A binder for a helical surface has to cover exposed hydrophobic side chains while accommodating the charged ones beside them, which are costly to take out of water without a partner. This site on the flagellar protein FliT from Clostridium poses that problem, with aromatic and aliphatic residues lying among aspartates, arginines and a lysine.

The target sequence is: MNNEMERYKELSKSMLDALEKEDYDEFDSLLYKRQEIIDSFTENNDSDYFEVLYDKYDIKSIDMKMKRLLRKYIENTKTEIKEYKLKMQSNESYISVKKENINIFSKRV

The binder is a nanobody (VHH), starting from: QLQLVESGGGLVQAGGSMRLSCAASRNYKVIGSGWHRQAPGKQRELVAKIYDGTDRYADSVKGRFTISRDNTKNTVYLQMNSLKVEDTAVYYCAAFAWEDLSPYWGQGTQVTVSS

The two are predicted to dock like this:
């Protein structure tokens, strides 16, 4: 359990690094590996214990940095969609396609 | 909490086609979507994932499967063509919700390909 939280923290740091480098494929791969650790705690009915260790290992500060980067990415993507949508405003079917959520795993170009 | 519901599975003959759907239970930002599958006695494996402007596939399904998304319906599709008996599995959709930094899974839909 403590070894798993050390791994969880290491994965969280690697995920943050991947976001800073805009390596969204690496981020996605690491996300699933990190989630396996959460699933292990859940399967063992240890979710309360996970929350104690989450606080003990100070994971929140890493997660907050990741959420900030992701929020910024999503806001930039919304702006890009808006500009494209204005250009194509006369085509309702194309506008409908362009309303799809922008996947954070695509690079901003 | 976000719930994902798969539909469209069932029985199909080898060489046939099938389209799976994965609907989100509520309208909020779902980013990063994919399909995984698990055959009996095997580990769950990635089948396809879709990012903005990018889709990726397992080598075993390239050229046969296509992933797509309709954001107006919060739905992700997996079009499966030229199905093989080896494609028999429970198919799970997954989505990443950035607000939670967590992937979400559906309950799965059975796909059975008969020879």
């Amino acid at each position: 359990m403590n070894n798993e939280m050390e791994r969880y923290k290491e994965l969280s740091k690697s995920m943050l690094d991947a976001l800073e480098k805009e390596d969204y494929d690496e981020f996605d791969s690491l996300l699933y590996k990190r989630q396996e650790i959460i699933d292990s705690f859940t399967e063992n009915n240890d979710s309360d214990y996970f929350e104690v260790l989450y606080d003990k290992y100070d994971i929140k500060s890493i997660d907050m940095k990741m959420k900030r980067l992701l929020r910024k990415y999503i806001e930039n993507t919304k702006t890009e969609i808006k500009e494209y949508k204005l250009k194509m405003q006369s085509n309702e079917s194309y506008i409908s396609v362009k309303k799809e959520n922008i996947n954070i795993f695509s690079k901003r170009v | 909490q976000l719930q994902l519901v798969e539909s469209g599975g069932g029985l199909v003959q080898a060489g046939g086609s099938m389209r799976l759907s994965c609907a989100a239970s509520r309208n909020y930002k779902v980013i990063g979507s994919g399909w995984h599958r698990q055959a009996p006695g095997k580990q769950r494996e990635l089948v396809a994932k879709i990012y903005d402007g990018t889709d990726r596939y397992a080598d075993s399904v390239k050229g046969r499967f296509t992933i797509s998304r309709d954001n107006t319906k919060n739905t992700v599709y997996l079009q499966m063509n030229s199905l093989k008996v080896e494609d028999t599995a429970v198919y799970y959709c997954a989505a990443f919700a950035w607000e939670d930094l967590s992937p979400y899974w559906g309950q799965g839909t059975q796909v059975t390909v008969s020879s």

All structures and binding outcomes here come from computation, not from experiment. Numbering runs sequentially along each chain and follows no antibody scheme. Each design is made from the best one so far, which I call the parent sequence.

The first design, Y51→F/S102→T, is predicted to bind more tightly than the start. The starting nanobody cannot be placed reliably on FliT, whereas now F51 in CDR2 sits against the target's Y24, F27 and Y73, and T102 in CDR3 grazes the target's L31, Q35 and I38. Losing a hydroxyl may suit the aromatic cluster, and threonine adds a methyl group near aliphatic side chains, but this design cannot separate the two effects. Both substitutions carry forward.

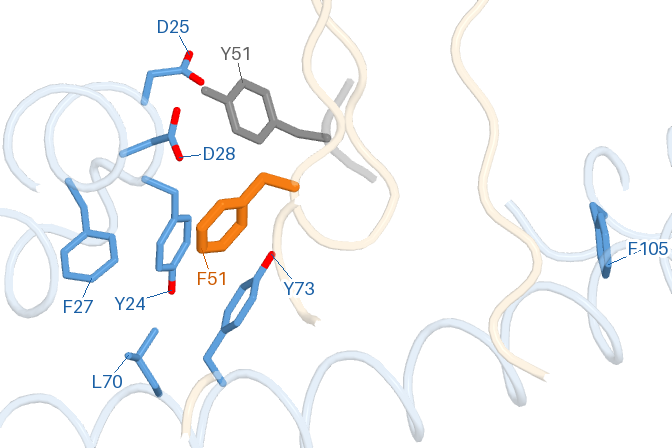
Y51→F near target Y24, F27 and Y73, with the old side chain gray, the new one orange and target residues blue. Here and below, any dashes link polar atoms that lie close in one sampled model; only those that persist from model to model count as bonds in the text.

With K49→Y/D52→V, predicted binding is greatly reduced. In the parent sequence, K49 forms salt bridges with target D25 and D28, while D52 rests on target Y73 and T77 and hydrogen bonds to the latter. The variant has no dependable placement, plausibly because both CDR2 positions lose the charged groups that make those bonds.

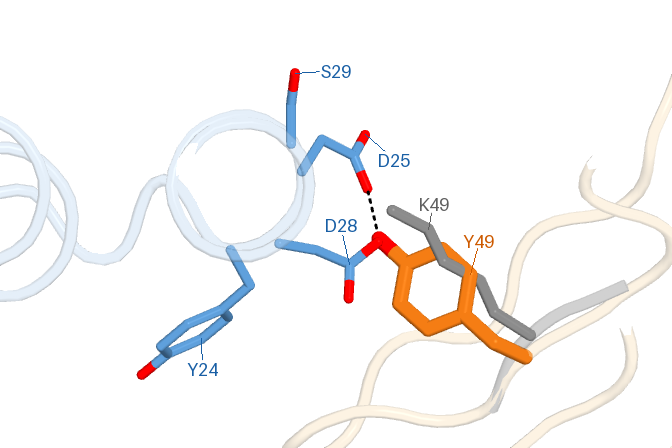
K49→Y beside target Y24, D25, D28 and S29.

D52→K/R56→S gives a poorer predicted binder. It replaces the aspartate that bonds to target T77, along with the CDR2 arginine that lies against target D25 and pairs with its charge. Serine cannot form that salt bridge, although with no trustworthy model of the new complex, either substitution could be responsible.

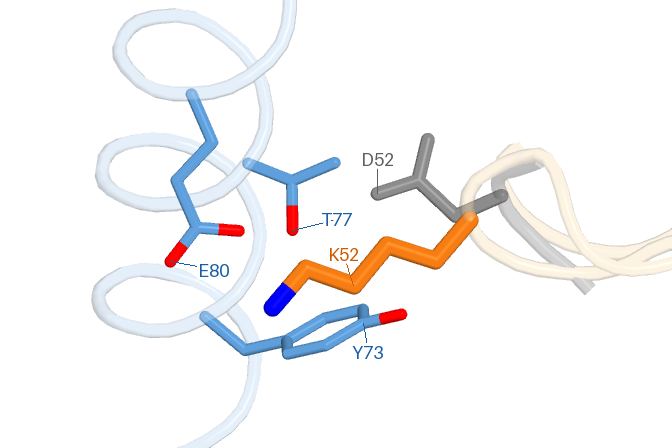
D52→K laid onto the parent's pose, with target Y73, T77 and E80.

D52→Q/L101→D is predicted to bind far more weakly, and its position on the target is uncertain. The parent's L101, in CDR3, contacts target D63, M66 and K67 and makes a backbone hydrogen bond to target R34. Aspartate would bring a negative charge close to D63 and remove nonpolar surface. That is a likely penalty, though the change at binder position 52 may contribute.

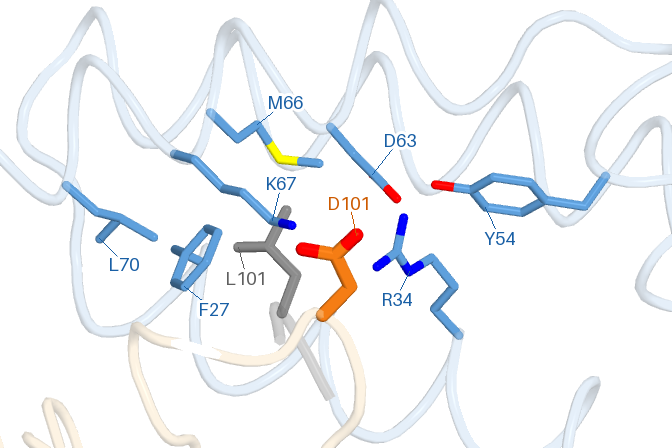
L101→D laid onto the parent's pose, among target R34, D63, M66 and K67.

F51→T/F96→N leaves predicted binding about unchanged. Binder F51 gives up the aromatic cluster, and F96 in CDR3 gives up target F27 and L70. In a shifted pose, T51 hydrogen bonds to target D25, and N96 bonds to target D28 while still touching target L31. New polar contacts may offset the lost packing, but the parent sequence stays.

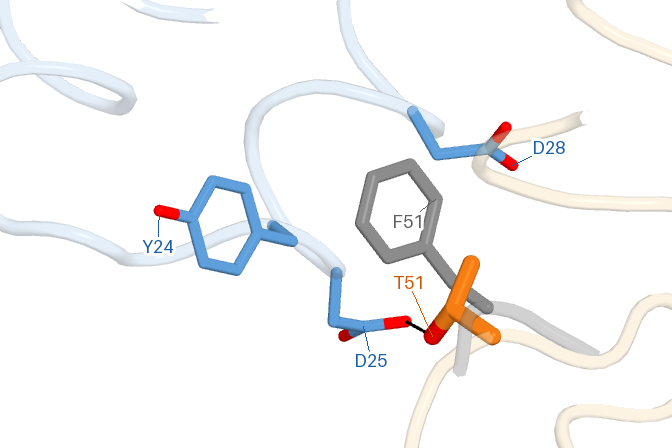
F51→T with target Y24, D25 and D28, the old binder laid onto the new pose.

F51→Y/L101→A is predicted to bind about as well as the parent sequence. The nanobody docks differently, however: Y51 lies on target D48, Y49 and V52, and A101 on target L53 and Y57. Since both positions have entirely new partners, this says little about whether the earlier site tolerates these side chains. Neither is kept.

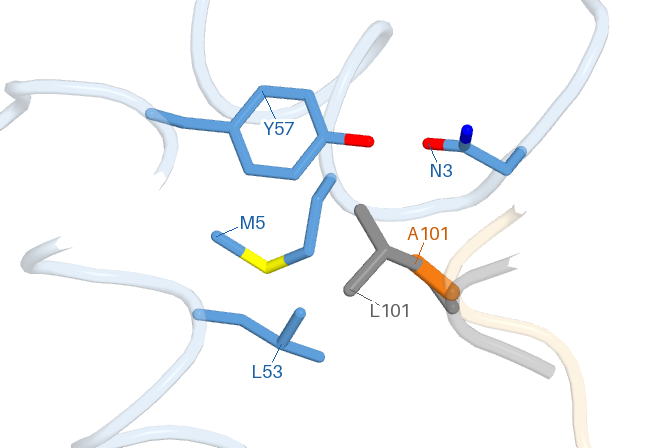
L101→A with target N3, M5, L53 and Y57, the old binder laid onto the new pose.

W98→D/P103→R, both in CDR3, makes a far better predicted binder, in a different pose. W98 had leaned on target R71 and I74, whereas D98 only brushes target K67. P103 had covered target L31, Y32 and Q35; R103 keeps contact with Q35, adds a backbone hydrogen bond to it and forms a salt bridge with target D39. Arginine offers a positive charge and a backbone NH, both absent from proline, which may explain the gain, though neither substitution is tested alone. This becomes the parent sequence.

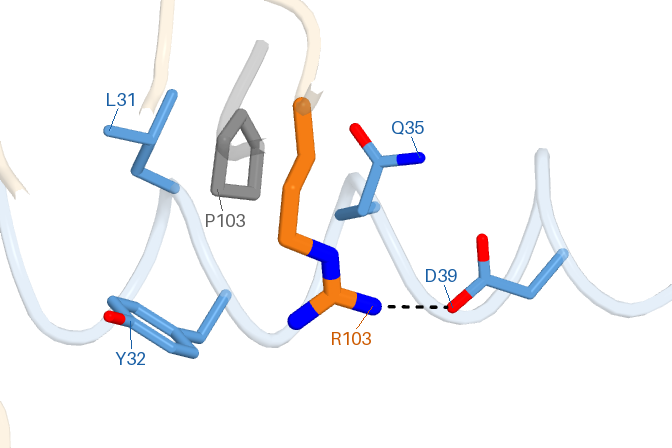
P103→R alongside target L31, Y32, Q35 and D39.

L101→V sharply reduces predicted binding. Leucine in this parent touches target M66 and keeps its backbone bond to target R34, while the valine variant finds no convincing pose. Valine is shorter and branches next to the backbone, so the position probably depends on reach and shape as well as hydrophobicity.

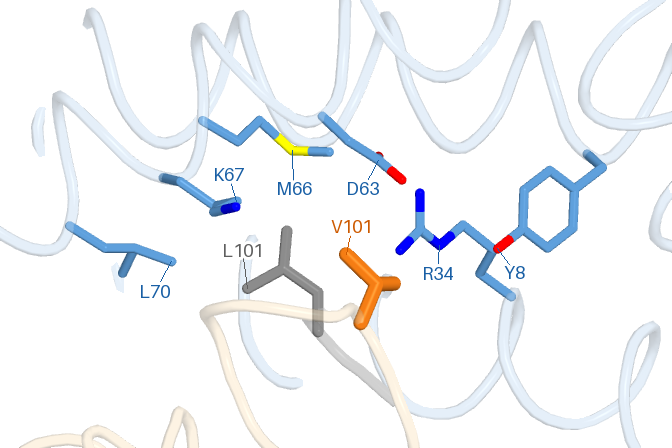
L101→V laid onto the parent's pose, near target Y8, R34, M66 and L70.

F96→Y is predicted to bind much more weakly. Binder F96 now nestles against target L31, Y32 and Q35, and with one added hydroxyl the complex can no longer be modelled with confidence. The hydroxyl may lack room or a hydrogen bonding partner, but there are no new contacts to confirm this.

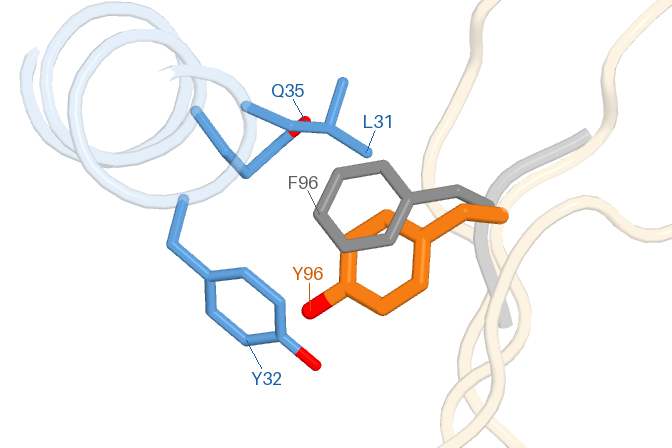
F96→Y laid onto the parent's pose, against target L31, Y32 and Q35.

With D98→Y, predicted binding is improved. Where aspartate hardly reaches target K67, tyrosine lies against target K67 and L70 and hydrogen bonds to the K67 backbone. A ring that covers nonpolar surface and ends in a polar group seems well matched to this stretch of helix. The pose shifts and binder I31 loses target F27 and L31, apparently an affordable cost. Y98 joins the parent sequence.

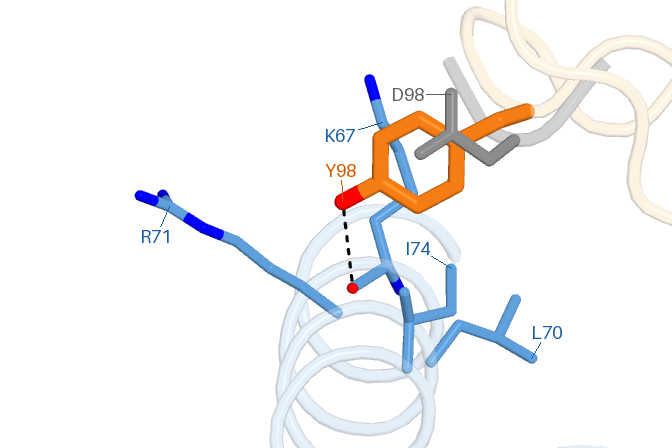
D98→Y next to target K67, L70, R71 and I74.

T102→S, which restores the starting residue, is a much poorer predicted binder. Threonine sits against target I38, while serine only skims target Q35 and I38. The pose also moves, bringing binder K29 close to the like charge of target K78. This isolates one of the first design's substitutions and suggests that, at least in this background, the threonine methyl helps seat CDR3.

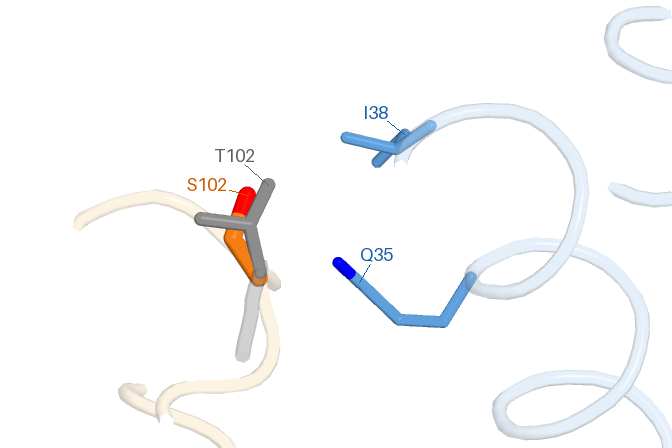
T102→S beside target Q35 and I38.

Y98→D/E99→D greatly reduces predicted binding. D98 makes only glancing contact with target K67, R71 and I74, losing tyrosine's packing and hydrogen bond. D99 retains the backbone bond that E99 makes to target K67. The contacts therefore point to position 98, in agreement with the earlier single substitution there, without excluding a cost at 99.

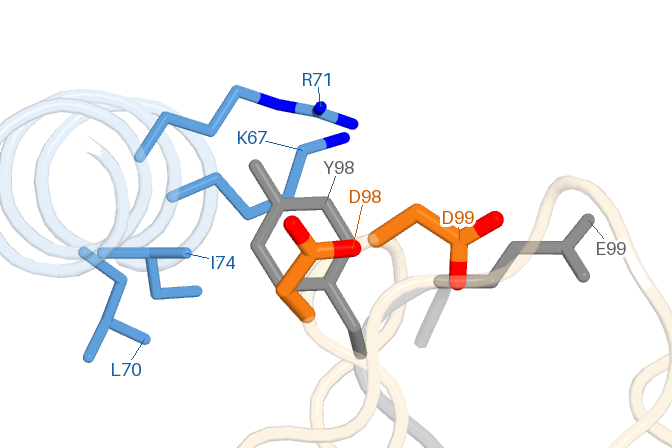
Y98→D/E99→D with target K67, L70, R71 and I74.

E99→P is predicted to bind far more weakly. The backbone hydrogen bond to target K67 disappears, as might be expected for a residue that has no amide hydrogen and constrains the loop. As the pose shifts, binder Y98 loses its own bond to K67, and T102 leaves target I38. New contacts, including a hydrogen bond from binder K49 to target S29, evidently do not compensate.

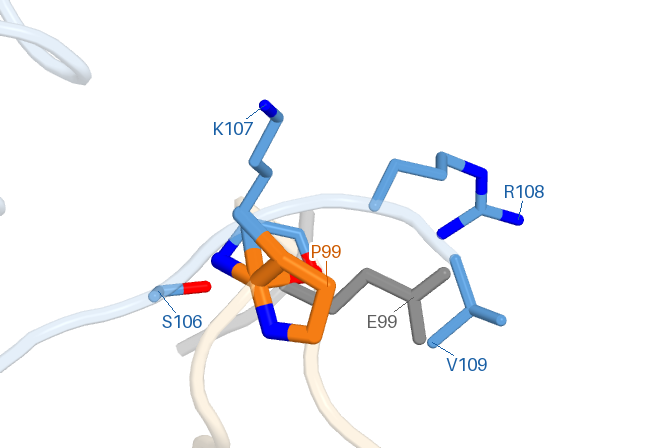
E99→P with target S106, K107, R108 and V109, the old binder laid onto the new pose.

R103→W yields a far poorer predicted binder. Tryptophan keeps the backbone bond to target Q35 and contacts target L31 and F105, but the salt bridge to target D39 is gone. The nanobody shifts to touch the target's C-terminal tail, while binder F51 loses target F27 and D28, and K49 loses target Y32. Arginine's charge thus appears to matter in a way that bulk cannot replace.

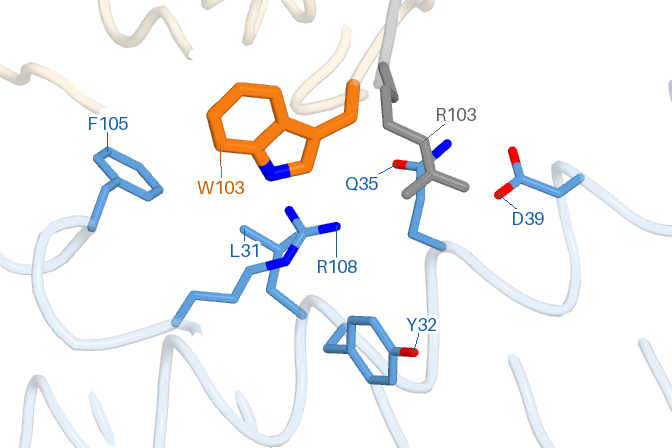
R103→W among target L31, Q35, D39 and F105.

For G53→W/Y98→V, predicted binding is strongly reduced. G53 in CDR2 has no consistent partner, and tryptophan there reaches target Y24, Y73 and I74 and hydrogen bonds to target T77. V98, however, keeps only target L70, and the shifted pose breaks the bond from binder D52 to target Y73 and puts binder K29 near target K78. Either substitution may be at fault, and the new local contacts seem to be outweighed by losses elsewhere.

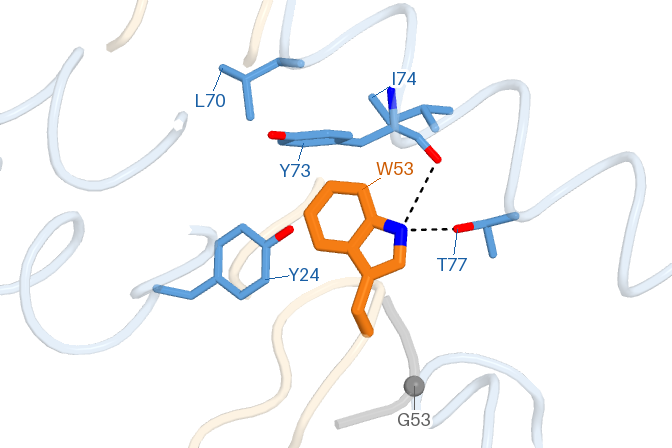
G53→W with target Y24, Y73, I74 and T77, the old binder laid onto the new pose.

T54→N/F96→M is predicted to bind much more weakly. T54 in CDR2 has only a slight contact with target D25, and N54 has no lasting one. M96 touches target F27 and L31 but gives up target Y32 and Q35, and the accompanying shift takes binder T102 off target I38. A flexible methionine may position the loop less well than a flat ring, though the asparagine could share the blame.

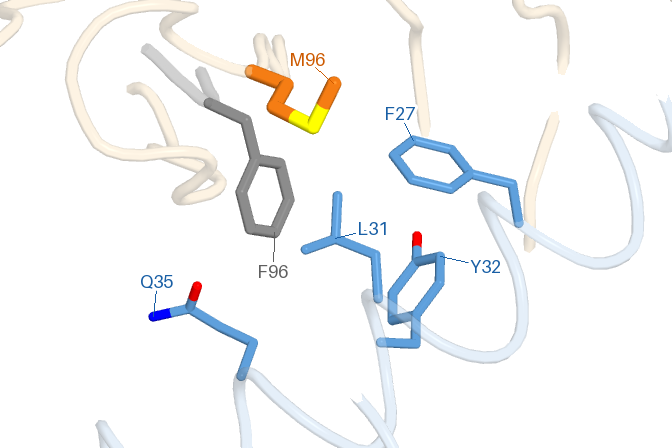
F96→M near target F27, L31, Y32 and Q35.

F96→H reduces predicted binding by a wide margin. Of phenylalanine's partners on the target, histidine keeps L31 and loses Y32 and Q35, even as binder I31 picks up target F27 and L70. The smaller, more polar ring probably covers this patch less effectively.

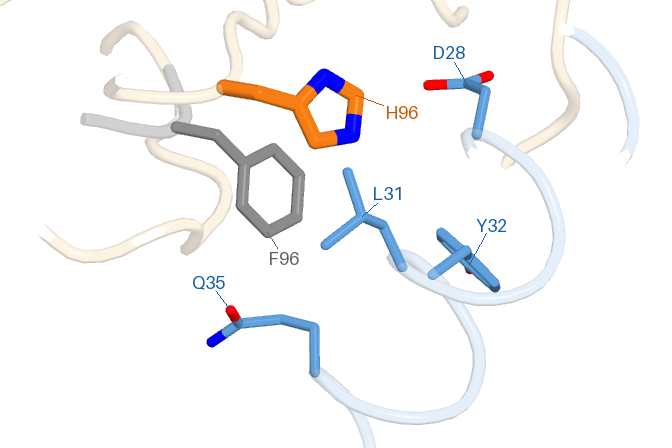
F96→H near target D28, L31, Y32 and Q35.

G32→L/L101→V is a much poorer predicted binder, with no reliable pose. G32 in CDR1 makes no regular contact with the target, while L101 lies against target D63, M66 and K67. Valine alone was damaging in an earlier parent, so it may suffice to explain this result, and the effect of leucine at 32 remains unknown.

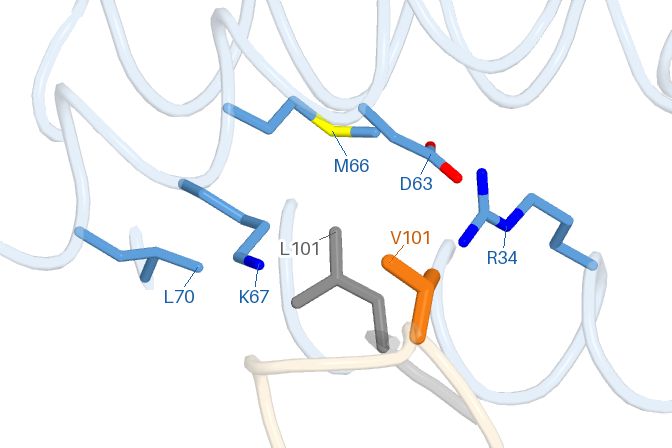
L101→V laid onto the parent's pose, with target R34, D63, M66 and K67.

The best design overall is Y51→F/W98→Y/S102→T/P103→R relative to the start. It has a confidently modelled interface and is predicted to bind far more tightly than the starting nanobody.

Its sequence is: QLQLVESGGGLVQAGGSMRLSCAASRNYKVIGSGWHRQAPGKQRELVAKIFDGTDRYADSVKGRFTISRDNTKNTVYLQMNSLKVEDTAVYYCAAFAYEDLTRYWGQGTQVTVSS

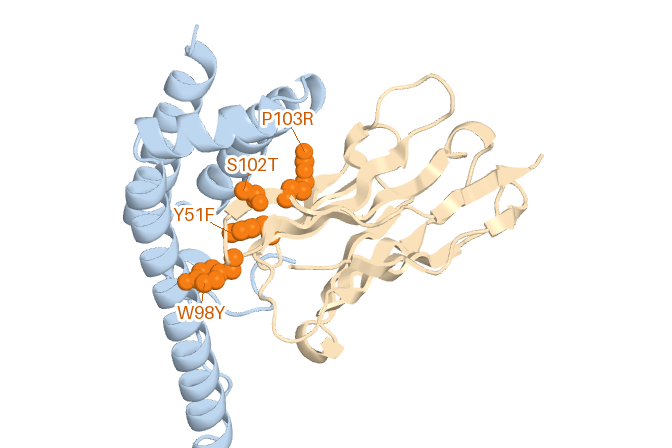
The whole final complex, with the target pale blue, the binder pale orange and the side chains that differ from the start as orange spheres.

The predictions favor a binder that covers the hydrophobic face of these helices and sets positive charges against the acidic residues around it. In CDR2, that means F51 on target Y24, F27 and D28, with K49 paired to target D28, R56 paired to target D25, and D52 hydrogen bonded to target Y73. These positions were only ever changed alongside another, so their individual importance is less certain.

The evidence is more direct in CDR3. The models prefer phenylalanine at 96 against target L31, Y32 and Q35, tyrosine at 98 along target K67 and L70, leucine at 101 reaching target M66, threonine at 102 on target I38, and arginine at 103 paired with target D39. Binder positions 99, 101 and 103 also make backbone hydrogen bonds, to target K67, R34 and Q35 respectively.

In this binding mode, the predictions argue against proline at 99, removal of the salt bridges, and seemingly conservative swaps such as valine at 101, serine at 102, or tyrosine or histidine at 96. Asparagine at 96 and alanine at 101 are tolerated only as parts of double substitutions in an earlier parent, with altered poses and no predicted gain.